# Designing a nanobody against a cupin type-2 protein

## The starting design and its site

The starting design is a nanobody (VHH) that reaches its target, a cupin type-2 domain-containing protein from Leotiomyceta, with all three CDR loops.

Target sequence, possibly a single domain: MSSSAKPTYGGYNKNAPLPGLEILYKHKLQNTPGKSILGLRVDFPPGGDTPPHSHHGASVSVVVLAGKVFNKMNDEPIEIFETNGSFYESPTCKHKVSANVSDSEPATILATMIMETEKLEKLLENGPFGLVDVEEEYR

Starting nanobody: QVQLQESGGGLVQPGGSLRLSCAASGTILNFWRMGWYRQAPGKERELVASIFFDGNTNYAESVEGRFTISRDNVKNTLYLQMNSLKPEDTAMYYCRDETGGSWGQGTQVTVSS

Numbering runs sequentially along each chain and follows no antibody scheme. All structures and outcomes here are computed predictions, not experimental measurements.

In CDR1, Leu29 touches target Asn126, while Trp32 lies against target Leu18, Pro19, Leu21, Phe129, Val132 and Val134 and hydrogen-bonds to the Pro19 backbone. In CDR2, Phe52 rests on target Val134 and Arg139, and Phe53 on target Phe129 and Gly130. Binder Asp54 forms a salt bridge with Arg139, whose backbone hydrogen-bonds to binder Asn58. In CDR3, Glu98 makes a backbone-to-backbone hydrogen bond with target Leu18.

Each variant is built from, and compared with, the incumbent, the best design so far.

## Aromatic side chains of CDR2 and CDR1

Mutating binder Phe52 to Trp is predicted to be beneficial. The new ring keeps target Arg139 but leaves Val134, as does binder Trp32. The gain may arise because a broad, electron-rich indole suits an arginine side chain. This variant becomes the incumbent.

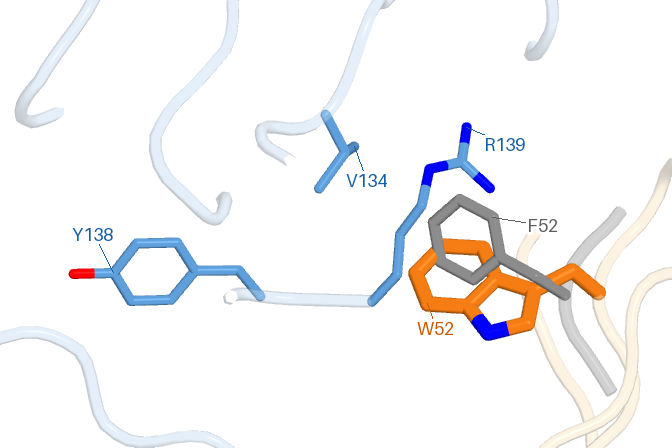
Phe52 to Trp beside target Val134, Tyr138 and Arg139, with the old side chain gray, the new one orange and target residues blue. The close-ups each come from a single predicted structure, whose polar contacts are dashed; some don't hold up in repeat predictions, and the text doesn't count them.

With binder Trp32 changed to Phe, the design underperforms in silico. Phenylalanine keeps target Leu18 and Phe129 and gains Val134, but loses Pro19, Leu21 and Val132. Lacking a ring NH, it also gives up the hydrogen bond to Pro19. These losses plausibly matter in this background, and Trp32 stays.

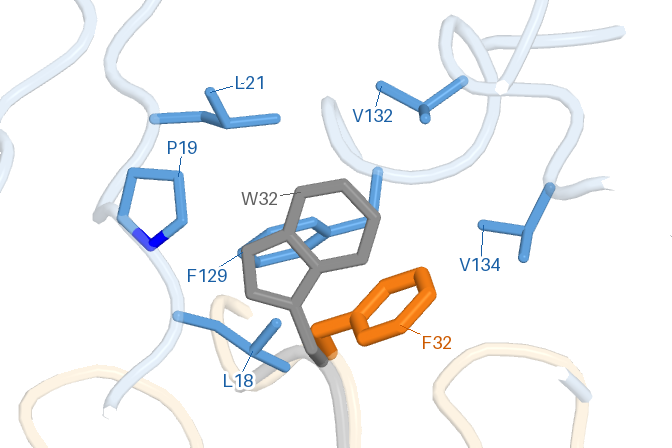
Trp32 to Phe among target Leu18, Pro19, Leu21, Phe129, Val132 and Val134.

## CDR3 beside target Leu18

Binder Glu98 to Lys is predicted to be severely damaging. No reliable binding arrangement emerges, so the mutation is dropped. Glutamate bonded to target Leu18 through its backbone, which suggests that reversing the charge acts indirectly, perhaps by disturbing the loop.

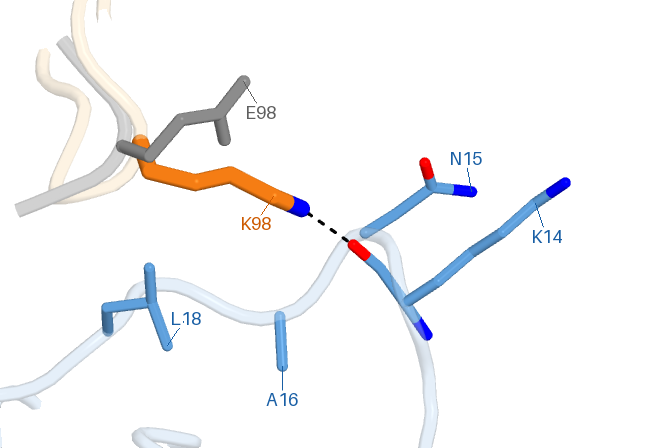
Glu98 to Lys near target Lys14, Asn15, Ala16 and Leu18.

When binder Glu98 instead becomes Asp, the modelled interface improves. The backbone bond to target Leu18 is unchanged and does not explain the gain, though a shorter acid may fit the loop more comfortably. Asp98 is carried forward.

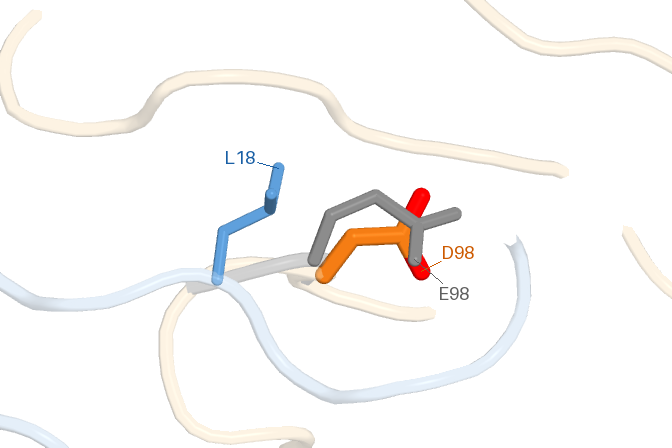
Glu98 to Asp next to target Leu18.

## CDR1 and CDR2 together

A variant combining binder Trp32 to Phe with Asn56 to Ser is expected to be a stronger binder. Phe32 loses target Leu21 and the Pro19 bond, but keeps Leu18, Phe129 and Val132 and adds Val134. Where Asn56 only grazed target Glu136 and Arg139, Ser56 hydrogen-bonds to Arg139. Binder Asp98 now leans on Leu18, while binder Arg33 ceases to.

The serine's bond is a tempting explanation, but Ser56 is not tested alone, and Phe32 now has Asp98 in its background. The credit cannot be divided, and both mutations are kept.

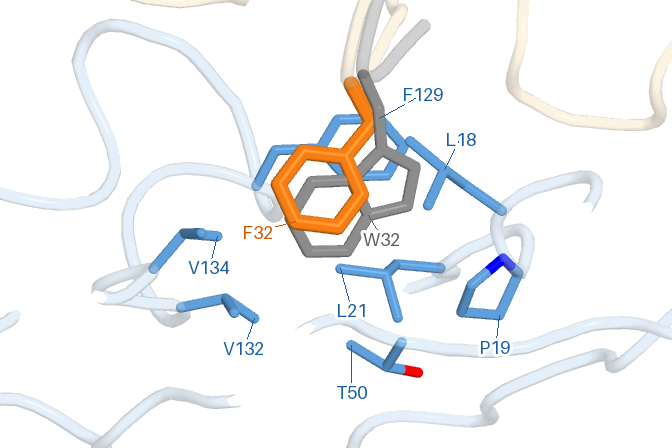
Trp32 to Phe with target Leu18, Pro19, Leu21, Phe129, Val132 and Val134.

## The CDR3 backbone

Changing binder Gly100 to Ser is predicted to be strongly deleterious. Glycine makes its own backbone hydrogen bond with target Leu18, whereas serine has no stable contact with the target. Binder Asn58 gains a bond to the target Arg139 backbone, evidently without compensating. Gly100 remains.

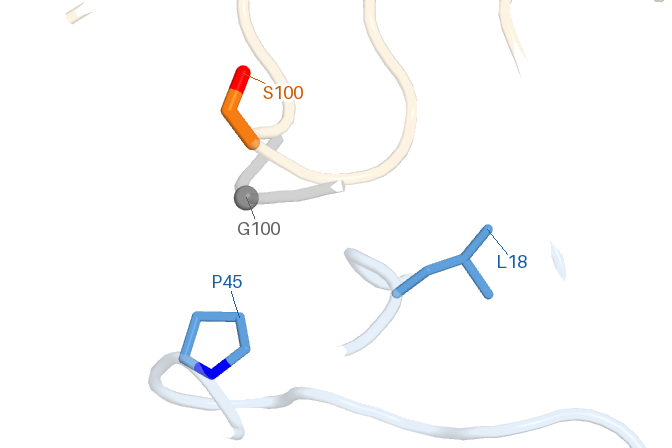
Gly100 to Ser near target Leu18 and Pro45.

Binder Gly100 to Ile is expected to give a weaker binder. Isoleucine merely brushes target Leu18, and the backbone bond disappears. The position may need glycine's backbone freedom, although the contacts do not explain why bulky isoleucine costs less than serine. The incumbent stands.

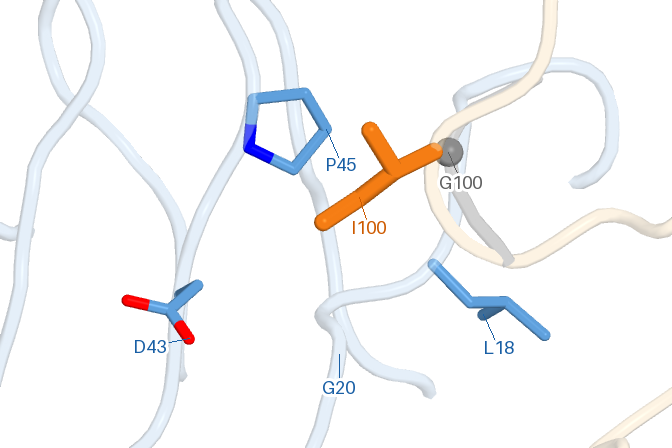
Gly100 to Ile with target Leu18, Gly20, Asp43 and Pro45.

On returning binder Asp98 to Glu, the modelled interface deteriorates sharply. Aspartate both bonded to and leaned on target Leu18, but glutamate yields no dependable complex. Since earlier designs accommodated Glu98, its cost appears to depend on context, perhaps on the changes at binder positions 32 and 56. Asp98 is retained.

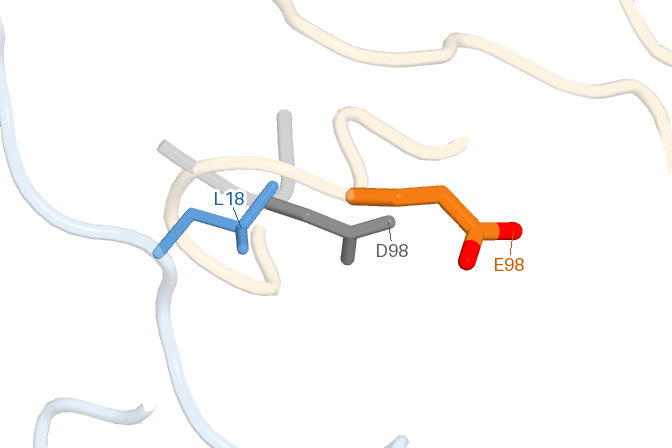
Asp98 to Glu beside target Leu18.

## Around target Arg139 and Lys14

The variant with binder Trp52 changed to Leu underperforms in silico and is set aside. Tryptophan here covers target Val134 and Arg139, while leucine reaches only Arg139. Binder Phe32 also loses target Val132, and binder Asn58 loses Arg139. Binder Arg33 trades the backbone of target Lys14 for that of Tyr138, and binder Asn30 bonds to the target Leu21 backbone. A large ring at 52 apparently helps position the surrounding interface.

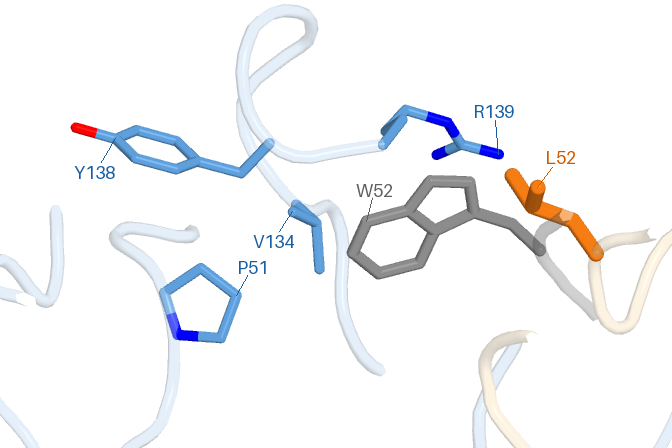
Trp52 to Leu with target Pro51, Val134, Tyr138 and Arg139.

Binder Asp54 to Asn is predicted to be highly damaging. The model finds no convincing way to dock it. Asparagine has nearly the same shape but no charge, so the salt bridge to target Arg139 is probably what matters. Asp54 stays.

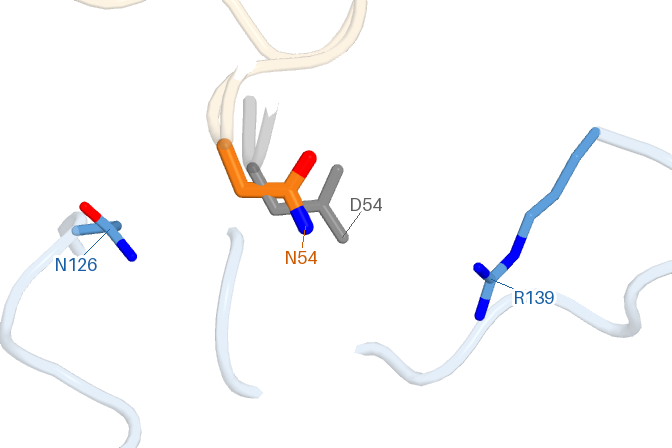
Asp54 to Asn with target Asn126 and Arg139.

Replacing binder Arg33 with Ile is expected to make a much weaker binder, and is rejected. Arginine hydrogen-bonds to the backbone of target Lys14. Isoleucine's short, nonpolar side chain cannot, which may be why no credible complex is found.

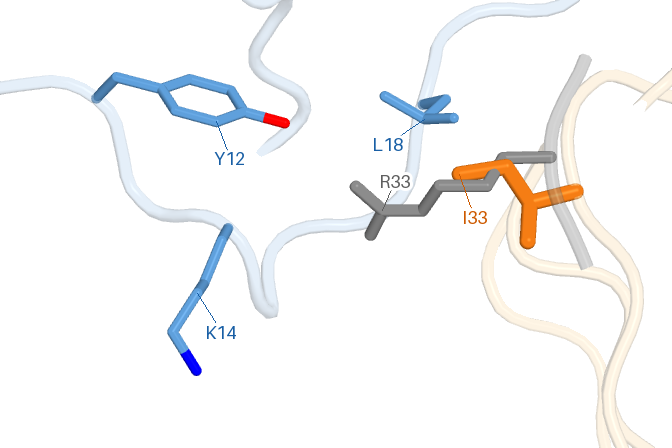
Arg33 to Ile near target Tyr12, Lys14 and Leu18.

With binder Asn58 changed to Gln, the design outperforms the incumbent in silico. Both amides lie against target Arg139, but binder Trp52 now also reaches target Leu18. The longer side chain may let its neighbors settle more favorably. Gln58 joins the incumbent.

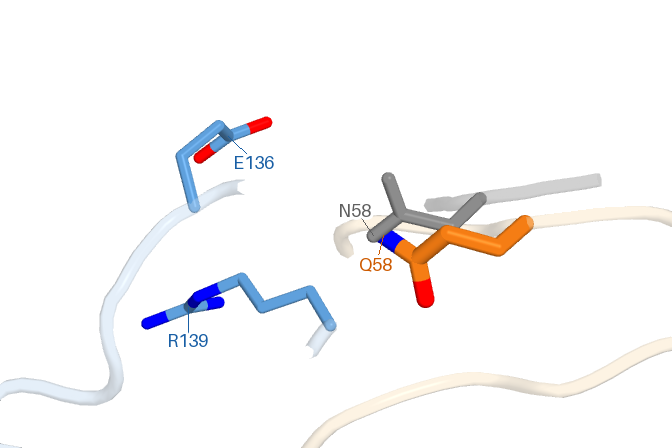
Asn58 to Gln beside target Glu136 and Arg139.

## Across the three loops

Pairing binder Phe53 to Trp with Asp98 to Gly is predicted to be strongly deleterious. Phe53 rested on target Phe129 and Gly130, and Asp98 bonded to the target Leu18 backbone, but this variant has no trustworthy placement. Either mutation could be responsible, and neither is kept.

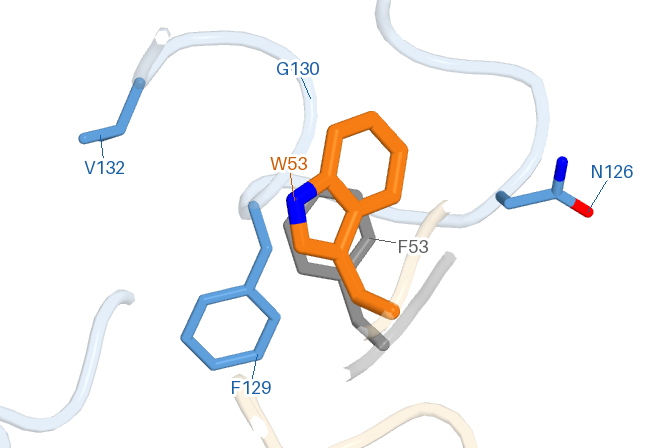
Phe53 to Trp with target Asn126, Phe129, Gly130 and Val132.

Binder Phe53 to Trp together with Ser56 to Thr is predicted to be neutral. Trp53 still covers target Phe129 and Gly130, and threonine's hydroxyl preserves the bond to target Arg139. This tolerance suggests, without proving, that Gly98 harmed the preceding variant. The incumbent is unchanged.

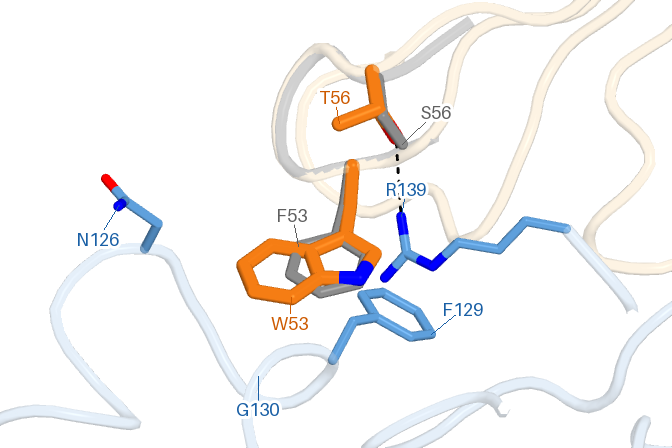
Phe53 to Trp and Ser56 to Thr with target Asn126, Phe129, Gly130 and Arg139.

When binder Arg33 becomes Met, the modelled interface deteriorates greatly. The incumbent's arginine bonds to the target Lys14 backbone and again touches Leu18, whereas methionine gives no reliable complex. A long, flexible chain seems insufficient without the charged, hydrogen-bonding tip. Arg33 is retained.

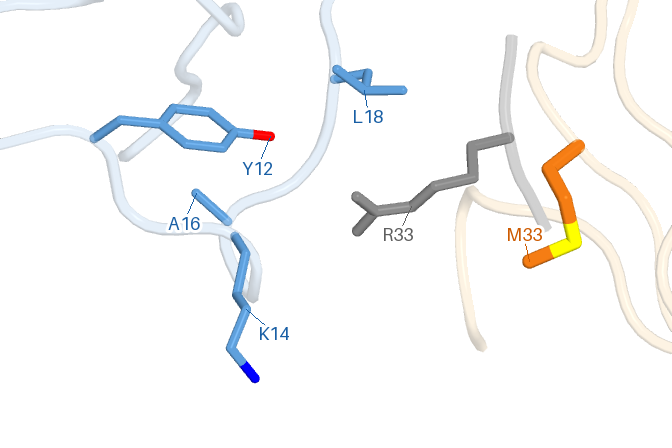
Arg33 to Met near target Tyr12, Lys14, Ala16 and Leu18.

A variant carrying binder Arg33 to Ser and Gln58 to Asp is expected to be a far weaker binder, and is discarded. It cannot be docked with confidence, leaving no clear replacement for Arg33's contacts with target Lys14 and Leu18 or Gln58's with Arg139. The other substitutions at 33 make losing arginine the likelier cause, but Asp58 is not tested alone.

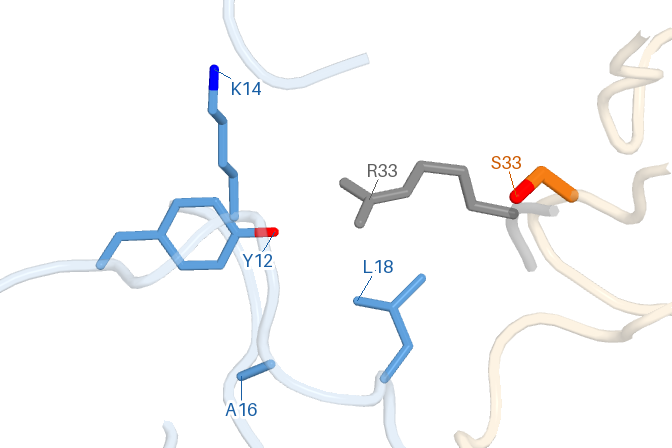
Arg33 to Ser near target Tyr12, Lys14, Ala16 and Leu18.

## The resulting complex

The best design carries Trp32 to Phe, Phe52 to Trp, Asn56 to Ser, Asn58 to Gln and Glu98 to Asp. It far outperforms the starting design in silico, although confidence in its predicted interface is only moderate.

Final nanobody: QVQLQESGGGLVQPGGSLRLSCAASGTILNFFRMGWYRQAPGKERELVASIWFDGSTQYAESVEGRFTISRDNVKNTLYLQMNSLKPEDTAMYYCRDDTGGSWGQGTQVTVSS

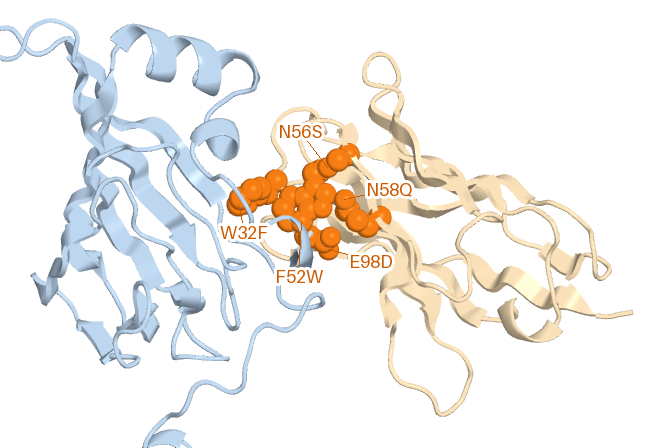
The whole final complex, with the target pale blue, the binder pale orange and side chains that differ from the start as orange spheres.

## What this target wants from a binder

Around target Arg139, the predictions favor a negative charge at binder position 54, tryptophan at 52 and glutamine at 58. A small hydroxyl side chain at 56 supplies a further hydrogen bond.

On the hydrophobic surface formed by target Leu18, Phe129, Val132 and Val134, they favor an aromatic binder residue at 32, with phenylalanine succeeding only in the background containing Ser56 and Asp98. Either phenylalanine or tryptophan at binder position 53 can cover target Phe129 and Gly130.

Along the target loop from Lys14 to Leu18, they favor backbone recognition, with binder Arg33 bonding to Lys14 and binder Asp98 and Gly100 to Leu18. Binder Tyr37 and Arg96 meet target Asn15, and binder Thr99 meets target Phe129, but these positions are untested.

The predictions argue against replacing binder Arg33, neutralizing Asp54, shrinking Trp52, adding a side chain at Gly100, or putting lysine or glutamate in place of Asp98.